# Designing a minibinder against a DUF469 protein

How can a small helical protein fit a surface where oily side chains lie among charges of both signs? Covering the nonpolar groups frees them from water, but any charge covered along with them needs a new partner. That is the problem posed by this site, formed by strands and loops of a DUF469 domain-containing protein from Maricaulis sp.

Target sequence: MARRSSPFRLELSYERIKKFKRGFFRRWKQIAELPVAEIRRIDVEVVDALKYDSVFLAFTGSERTIRVEEDDEGFDALAAWMDGQYDLLDPEWRETVDAYICANPLKGMFATLWLDEGTEV

Starting binder, 73 residues: NPPEGQPLSPEEFVEALRRTLDEAIERGDTREEVRELAAALIVAILVAEGKITEDQQDAVFNIVLAILKALEQ

Computed backbone of the complex, before any changes:
């Protein structure tokens, strides 16, 4: 599967998830951040369009959501941190997603991976 | 119990594709990649509106892709 180039970079620092976009002259501009303590819900979303599939994680807090894509720089590190930080509802979510993509052309997928106690689905 | 991977509704899939297309354009993805996402979005809309069936998706996708490619001349 061919990977797409992404101008986005993800960083976990100072107890915050940060998303940066590459600007002119190789500068990184912060375009979003989410305090880890604010996170109430984590979802995985798949956009599967025949010859083009994209896997996203969505970290949702009380006032904002950071949506990150599999091809973003730093995605694997953030996903590994997530896997270690939370008791995920599907710890094998990567395998579940891969199986779905293979089986379901032109169909998207959504699954909640973690939900804070007391947060409504 | 593990979460179930749930299909998105047709309307949710259209919206997810729209967001993905917007990000691809912003990211500066190739003309070919953007065209394929646009074709997929059009097909998803047609399915959501009940104008084509899921069985027709692949054929209609290829037709739409060819039309978009021709319009780039």
């Amino acid at each position: 599967m061919a990977r797409r180039s992404s101008p986005f970079r993800l960083e976990l620092s100072y107890e915050r998830i940060k998303k940066f976009k590459r600007g002119f002259f190789r500068r990184w501009k912060q375009i979003a951040e989410l305090p880890v303590a604010e996170i109430r819900r984590i979802d995985v979303e798949v956009v599967d369009a025949l010859k083009y599939d994209s896997v996203f994680l969505a970290f949702t807090g009380s006032e904002r959501t950071i949506r990150v894509e599999e091809d973003d720089e730093g995605f694997d590190a953030l996903a590994a941190w997530m896997d270690g930080q939370y008791d995920l509802l599907d710890p094998e979510w990567r395998e579940t997603v891969d199986a779905y993509i293979c089986a379901n052309p032109l169909k998207g997928m959504f699954a909640t991976l973690w939900l804070d106690e007391g947060t409504e689905v | 119990n593990p979460p179930e991977g749930q299909p998105l509704s047709p309307e949710e899939f259209v919206e997810a594709l729209r967001r993905t297309l917007d990000e691809a354009i912003e990211r500066g993805d190739t003309r070919e990649e953007v065209r394929e996402l646009a074709a997929a979005l059009i097909v998803a809309i047609l399915v959501a509106e009940g104008k084509i069936t899921e069985d027709q998706q692949d054929a209609v996708f290829n037709i739409v892709l060819a039309i978009l490619k021709a319009l780039e001349q």

All structures and binding effects described here are computed predictions rather than measurements. Each mutant is compared with the parent sequence, meaning the best design so far. Changes are always in the binder, and target residues are identified as the target's.

## The helices and the leading loop

Problem: Binder E4 grazes the target's A111, L17 rests on its V47, and R19 forms a salt bridge with its E45 while lying near its R67. What does E4V+L17V+R19D do?

Solution: It is predicted to weaken binding greatly, and no reliable pose emerges. Placing an acid beside the target's E45 may be costly, but the changes are not tested separately.

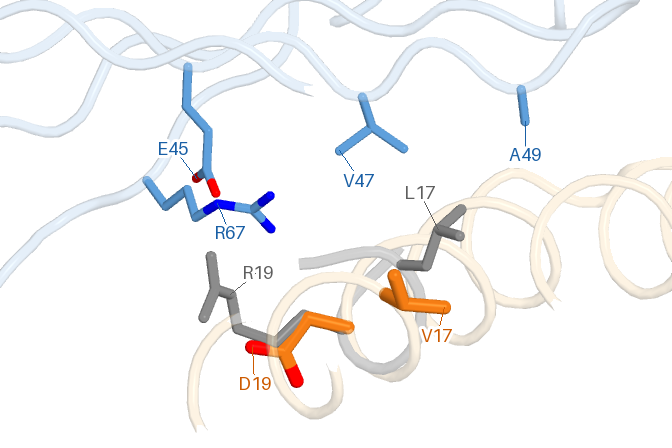
R19D and L17V, overlaid on the parent's pose near the target's E45, V47, A49 and R67, with old side chains gray, new ones orange and target residues blue. Dashes in these pictures mark polar contacts in a single prediction; the text counts only contacts that most of the models share.

Problem: F13 lies against the target's V47, L106, K107 and G108, and E36 against its K51. How does F13K+E36D fare?

Solution: This pair is expected to hurt badly, leaving the binder's placement uncertain. Perhaps this parent depends on the ring's nonpolar contact, though there is no dependable structure to check.

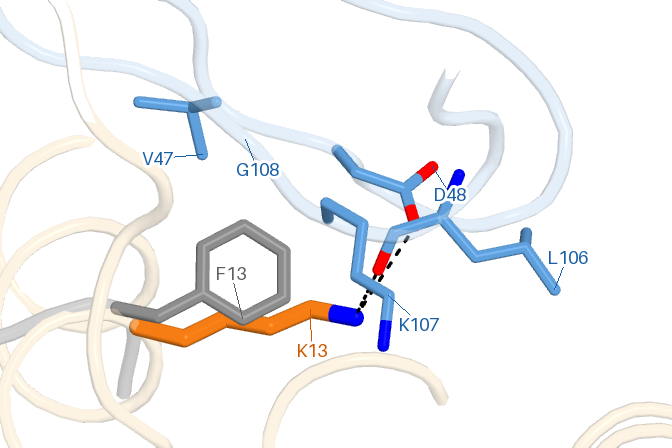
F13K beside the target's V47, D48 and L106 to G108.

Problem: L8 covers the target's G108 to F110. R27 contacts the target's S6, P7, Y52 and E69 near its like-charged R4, which E33 also touches. What follows from L8Y+R27E+E33R?

Solution: Predicted binding strengthens greatly, and this becomes the parent sequence. The pose shifts. Y8 keeps leucine's contacts, including a backbone hydrogen bond to the target's G108, and adds a hydrogen bond to its E45. E27 lies on the target's F8 and I31 and pairs with its K19. R33, although close to the target's R4, bonds to its S54 and pairs with its E69. Better-matched polar partners probably help, but no single change can claim the gain.

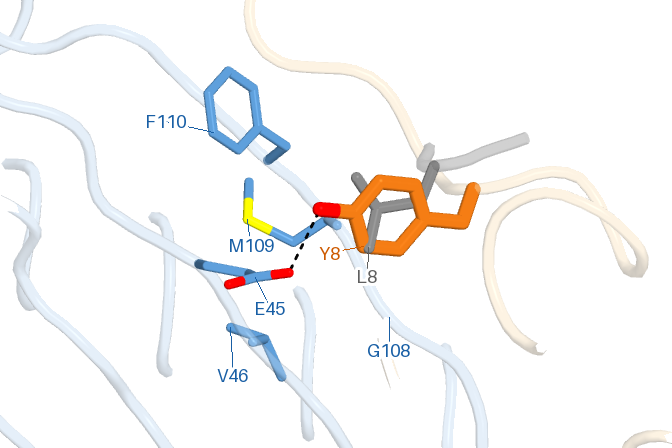
L8Y with the target's E45, V46 and G108 to F110.

Problem: P3 touches the target's V121, E36 pairs with its K51 and contacts its Y52, and D58 skims its L50 and L106. What is the effect of P3N+E36L+D58L?

Solution: Binding is predicted to weaken sharply, with no trustworthy pose. Leucine cannot keep the salt bridge at position 36, which is one possible cause.

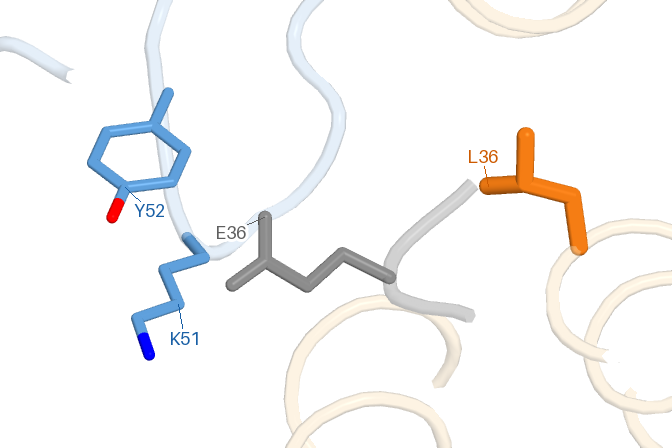
E36L, overlaid on the parent's pose beside the target's K51 and Y52.

Problem: P2 sits against the target's L89, T112 and L115, while R19 pairs with its E45. How does P2V+R19P compare?

Solution: It is expected to hurt greatly, and the complex cannot be modelled with confidence. Proline removes the charge at position 19 and may also disrupt the first helix.

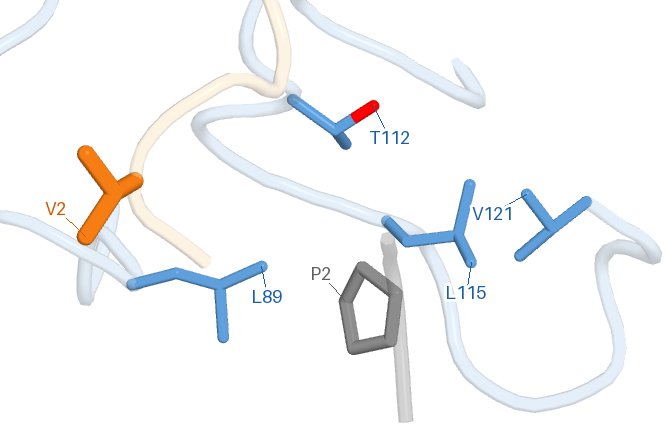
P2V, overlaid on the parent's pose near the target's L89, T112, L115 and V121.

Problem: Q6 makes a backbone-to-backbone hydrogen bond with the target's F110. Does Q6V matter?

Solution: It is predicted to weaken binding greatly. The backbone bond survives, while binder E36 loses its salt bridge to the target's K51. The local contacts do not explain so large an effect.

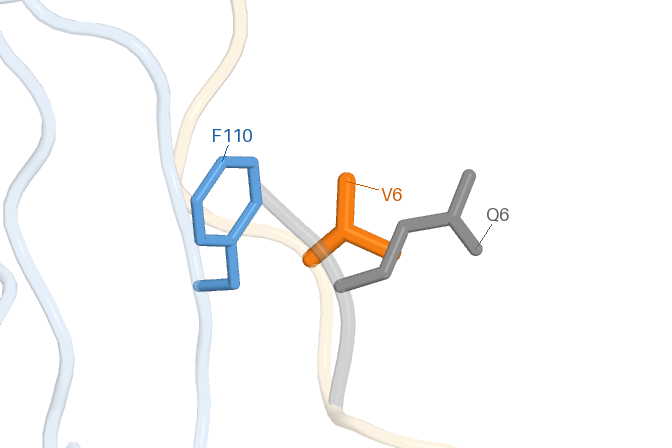
Q6V next to the target's F110.

Problem: L37, in the second helix, only brushes the target's A49. What happens with L37F?

Solution: A large loss of binding is predicted, and no convincing pose is found. The ring may be too bulky for the space within the binder or at the interface.

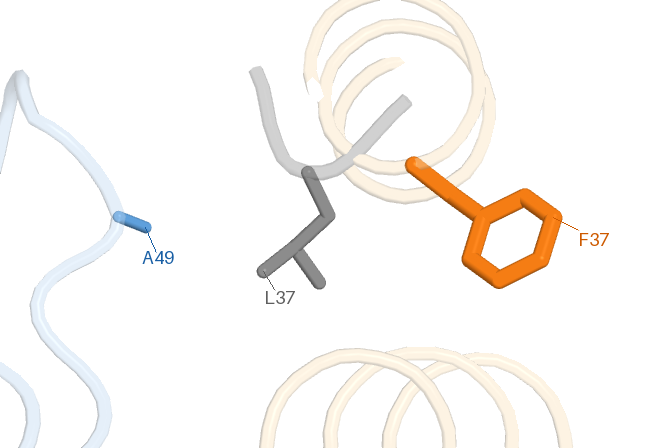
L37F, overlaid on the parent's pose near the target's A49.

Problem: T20 rests on the target's F56 and hydrogen-bonds to its R67. D29 pairs with the target's R4 and touches its P7 and F8, near its E69. What does T20N+D29L bring?

Solution: The mutant is expected to hurt severely and has no well-defined pose. Losing either threonine's compact fit or aspartate's charge could be responsible.

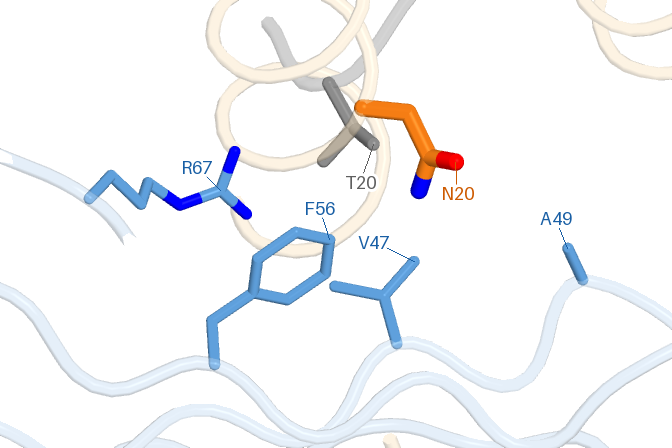
T20N, overlaid on the parent's pose among the target's V47, A49, F56 and R67.

## The loop beside the target's M109

Problem: G5 has only a glancing contact with the target's F110 and A111. What does G5I do?

Solution: It is predicted to strengthen binding and is carried forward. I5 reaches the target's T96, Y100 and M109, and binder Q6 now lies against the target's F110. Isoleucine probably covers nonpolar surface that glycine leaves open.

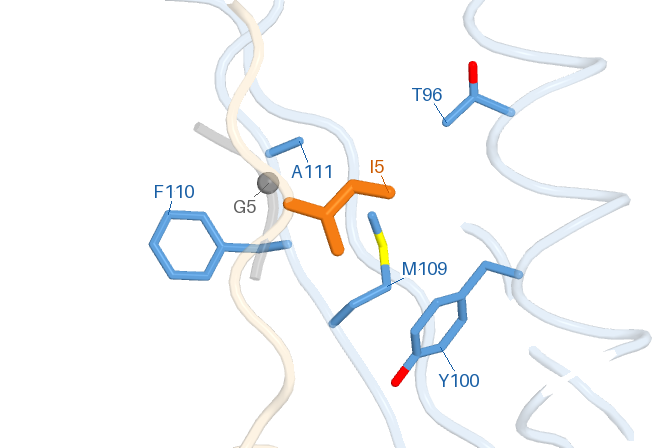
G5I among the target's T96, Y100 and M109 to A111.

Problem: In this parent, P3 contacts the target's L89, D90 and A111. How does P3L fare?

Solution: Predicted binding is essentially unchanged, so proline stays. L3 touches the target's D90, T96, A111 and L113, but binder I5 loses the target's T96 and L17 loses its A49. The gains and losses may cancel.

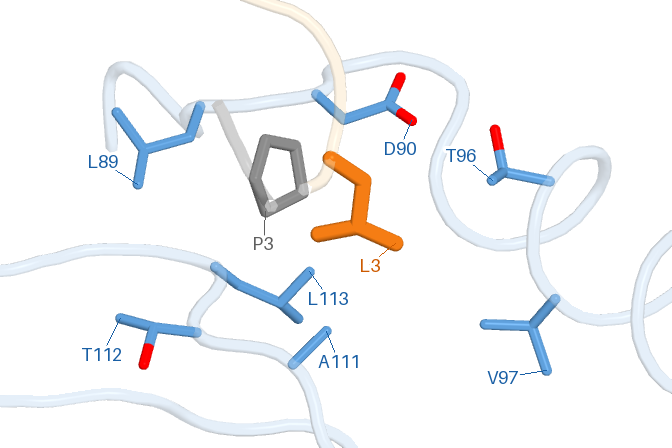
P3L near the target's L89, D90, T96, A111 and L113.

## Around the target's loop from D48 to Y52

Problem: F13 now lies on the target's V47, K107 and G108, and E36 pairs with its K51. What does F13K+E36D do in this parent?

Solution: Here it is expected to help, and both changes are kept. K13 forms a salt bridge with the target's D48 and a hydrogen bond to its L106 backbone. D36 retains the pairing with the target's K51 and bonds to its Y52, as does binder R33. The same pair was strongly unfavorable in the starting design, so the intervening changes and shifted pose may be what bring these partners within reach.

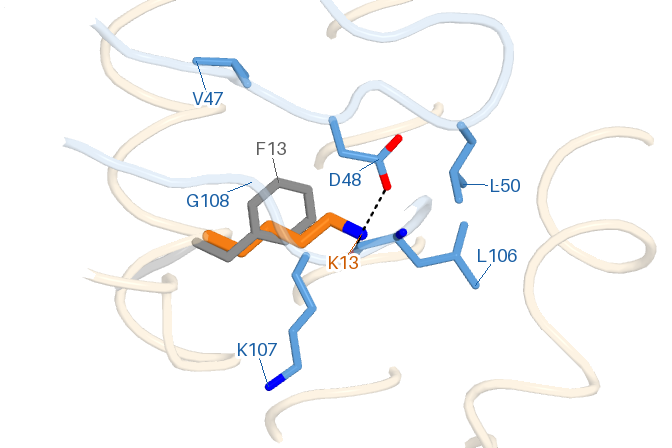
F13K with the target's V47, D48, L50 and L106 to G108.

Problem: A40 sits on the target's A49, and Q57 on its L50. What comes of A40S+Q57F?

Solution: Binding is predicted to weaken. S40 bonds to the target's A49 backbone and F57 spans its L50 and L106, but binder L17 loses the target's A49 and D36 loses its bond to the target's Y52. The new contacts may come at the expense of the neighboring fit.

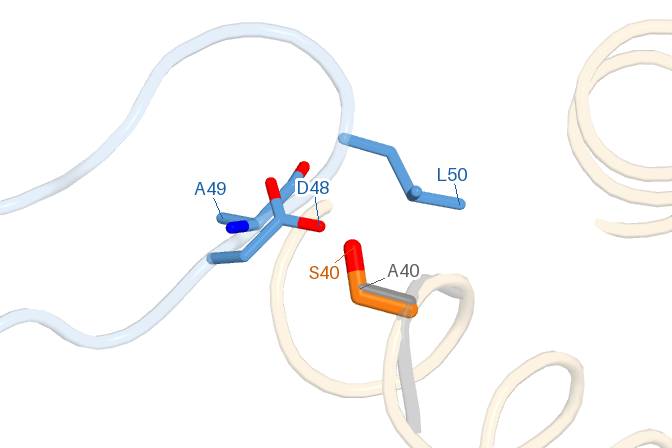
A40S beside the target's D48, A49 and L50.

Problem: R33 hydrogen-bonds to the target's Y52 and S54 and pairs with its E69, close to its R4. Does R33K make a difference?

Solution: Little difference is predicted, and arginine remains. Lysine keeps the links to the target's S54 and E69, although positions 33 and 36 both stop bonding to its Y52. This suggests that the positive charge matters more than those bonds.

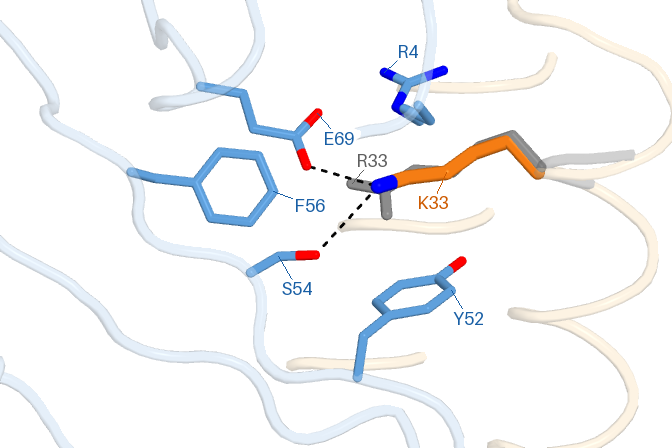
R33K among the target's R4, Y52, S54, F56 and E69.

Problem: E27 contacts the target's F8 and I31 and pairs with its K19. Q57 touches the target's L50, and F61 its L50 and K51. How does E27W+Q57F+F61Y compare?

Solution: It is expected to hurt. The nonpolar contacts persist and F57 adds the target's L106, but W27 cannot pair with its K19. The target's K51 also trades binder E32 and D36 for D58. The lost charge pairs are a plausible cause, though Q57F appears in the earlier unfavorable pair too.

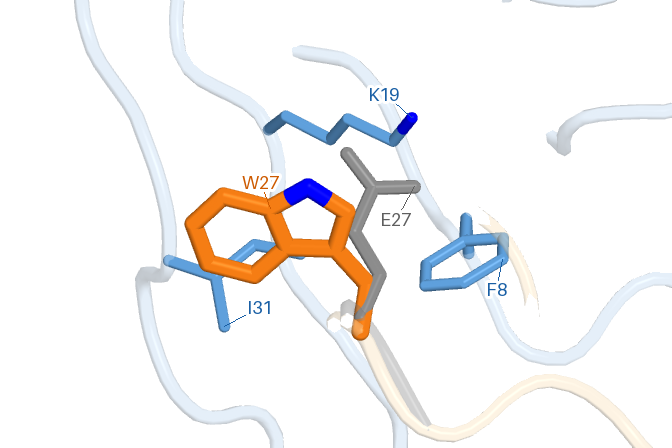
E27W with the target's F8, K19 and I31.

Problem: D58, in the third helix, lies just within reach of the target's L50. What is the effect of D58L?

Solution: The effect is predicted to be neutral, and the parent sequence stands. L58 settles against the target's L50, and binder P2 touches its L89. Extra contact at this edge seems to add little.

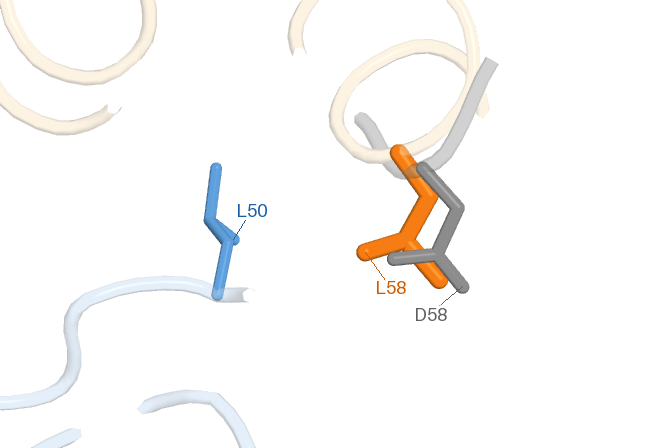
D58L next to the target's L50.

## Along the target's strands

Problem: E4 grazes the target's F110 and A111, while L17 rests on its V47 and A49. What does E4L+L17F do?

Solution: The pair is predicted to weaken binding. L4 remains peripheral. F17 additionally contacts the target's D48, which loses its salt bridge with binder K13, so the ring may be crowding out that lysine.

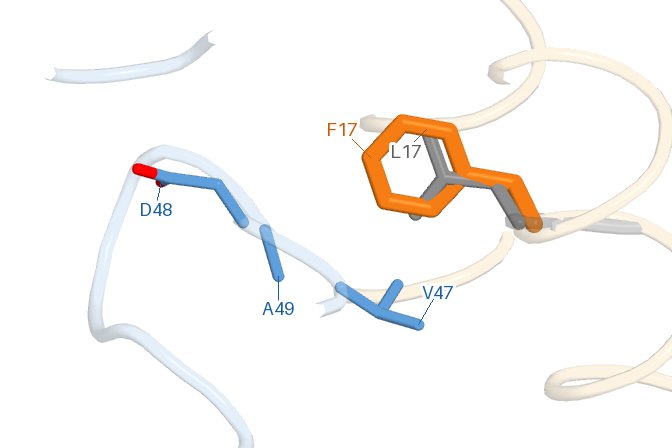
L17F against the target's V47, D48 and A49.

Problem: I5 contacts the target's Y100 and M109. Y8 lies along the target's G108 to F110, bonding to its E45 and its G108 backbone. How does I5Q+Y8L fare?

Solution: These changes are expected to hurt. Q5 touches the target's T96 and M109 but misses its Y100. L8 retains contact only with the target's G108 and M109, without either hydrogen bond. A new salt bridge from binder E54 to the target's K107 apparently cannot make up for the looser loop.

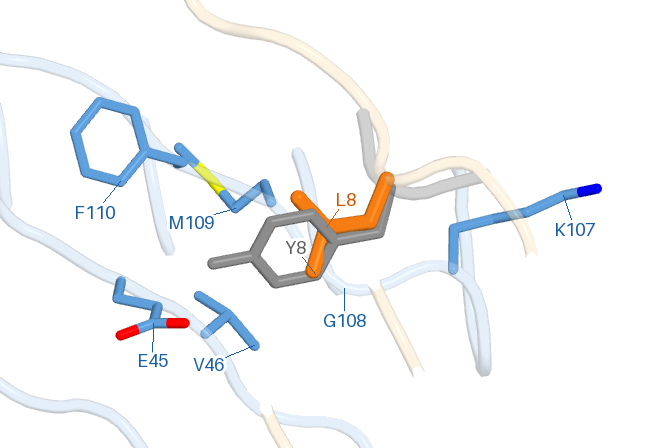
Y8L with the target's E45, V46 and K107 to F110.

Problem: L17 covers the target's V47 and A49, E27 pairs with its K19 while touching its F8 and I31, and D58 skims its L50. What follows from L17P+E27R+D58N?

Solution: Predicted binding weakens greatly. P17 keeps only the target's V47, and N58 stays marginal. R27 gains a bond to the target's I31 backbone but has no salt bridge. Binder Y8 shifts toward the target's V46, losing its bonds to the target's E45 and G108. Proline may distort the helix, and the charge reversal may add to the cost.

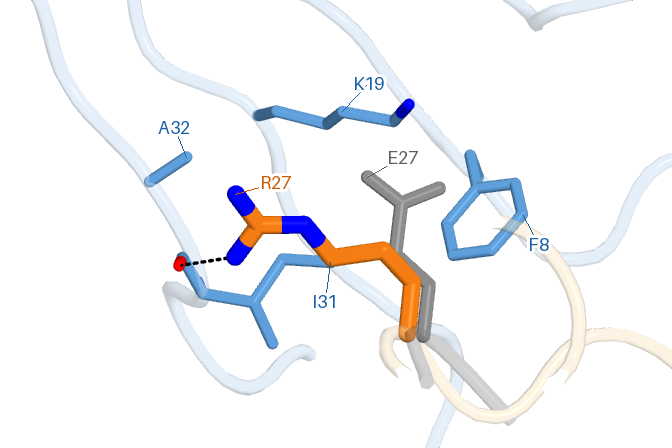
E27R near the target's F8, K19, I31 and A32.

Problem: K13 links to the target's D48 and L106, L17 rests on its V47 and A49, and E23 pairs with its R67. What does K13A+L17V+E23F bring?

Solution: It is predicted to weaken binding. A13 has no stable contact, V17 hardly reaches the target, and F23 touches the target's R67 without pairing with its charge. Binder D36 also loses its bond to the target's Y52. Any of these losses could contribute.

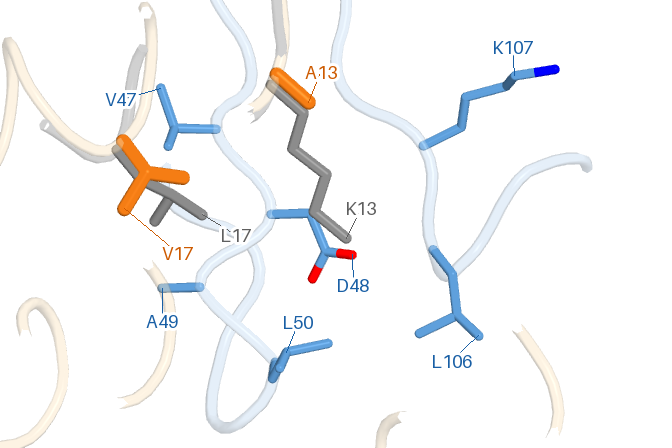
K13A and L17V beside the target's V47 to L50, L106 and K107.

## What the target wants from a binder

The best design carries G5I+L8Y+F13K+R27E+E33R+E36D. It is predicted to bind much more strongly than the start, with a confidently modelled interface.

Final sequence: NPPEIQPYSPEEKVEALRRTLDEAIEEGDTRERVRDLAAALIVAILVAEGKITEDQQDAVFNIVLAILKALEQ

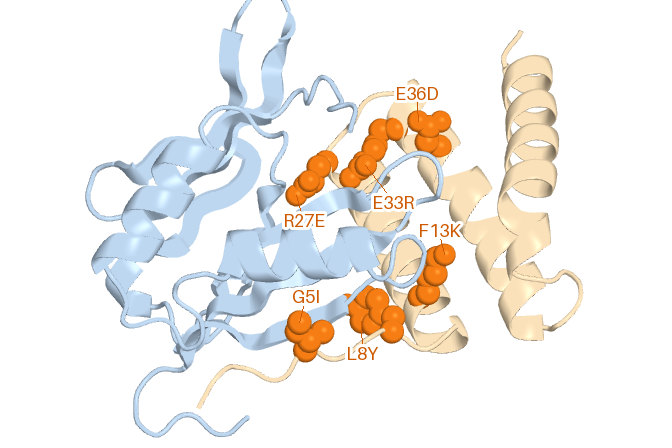
The final complex, with the target pale blue, the binder pale orange and the side chains that differ from the start as orange spheres.

In the leading loop, the predictions favor a hydrophobic side chain at position 5 against the target's Y100 and M109, the only gain traced to a single change. They also favor glutamine over valine at 6, and a tyrosine at 8 that covers the target's G108 to F110 while bonding to its E45.

Across the helices and the turn between the first two, the favored designs match charges, though the evidence comes mostly from combined changes. Basic residues at binder positions 13, 19 and 33 meet the target's D48, E45 and E69, respectively, with lysine or arginine serving at 33. Acids at 23, 27 and 29 meet its R67, K19 and R4, and acids at 32 and 36 share its K51. Between these pairs, the models favor moderate sizes: leucine at 17 and 37, threonine at 20 and alanine at 40.

The predictions argue against prolines within the first helix, extra aromatic bulk at 17, 37 or 57, and trading salt bridges for nonpolar contact. Leucine at 3 or 58 brings no expected gain. These preferences can depend on the rest of the binder, as F13K+E36D is predicted to hurt in one parent and help in another.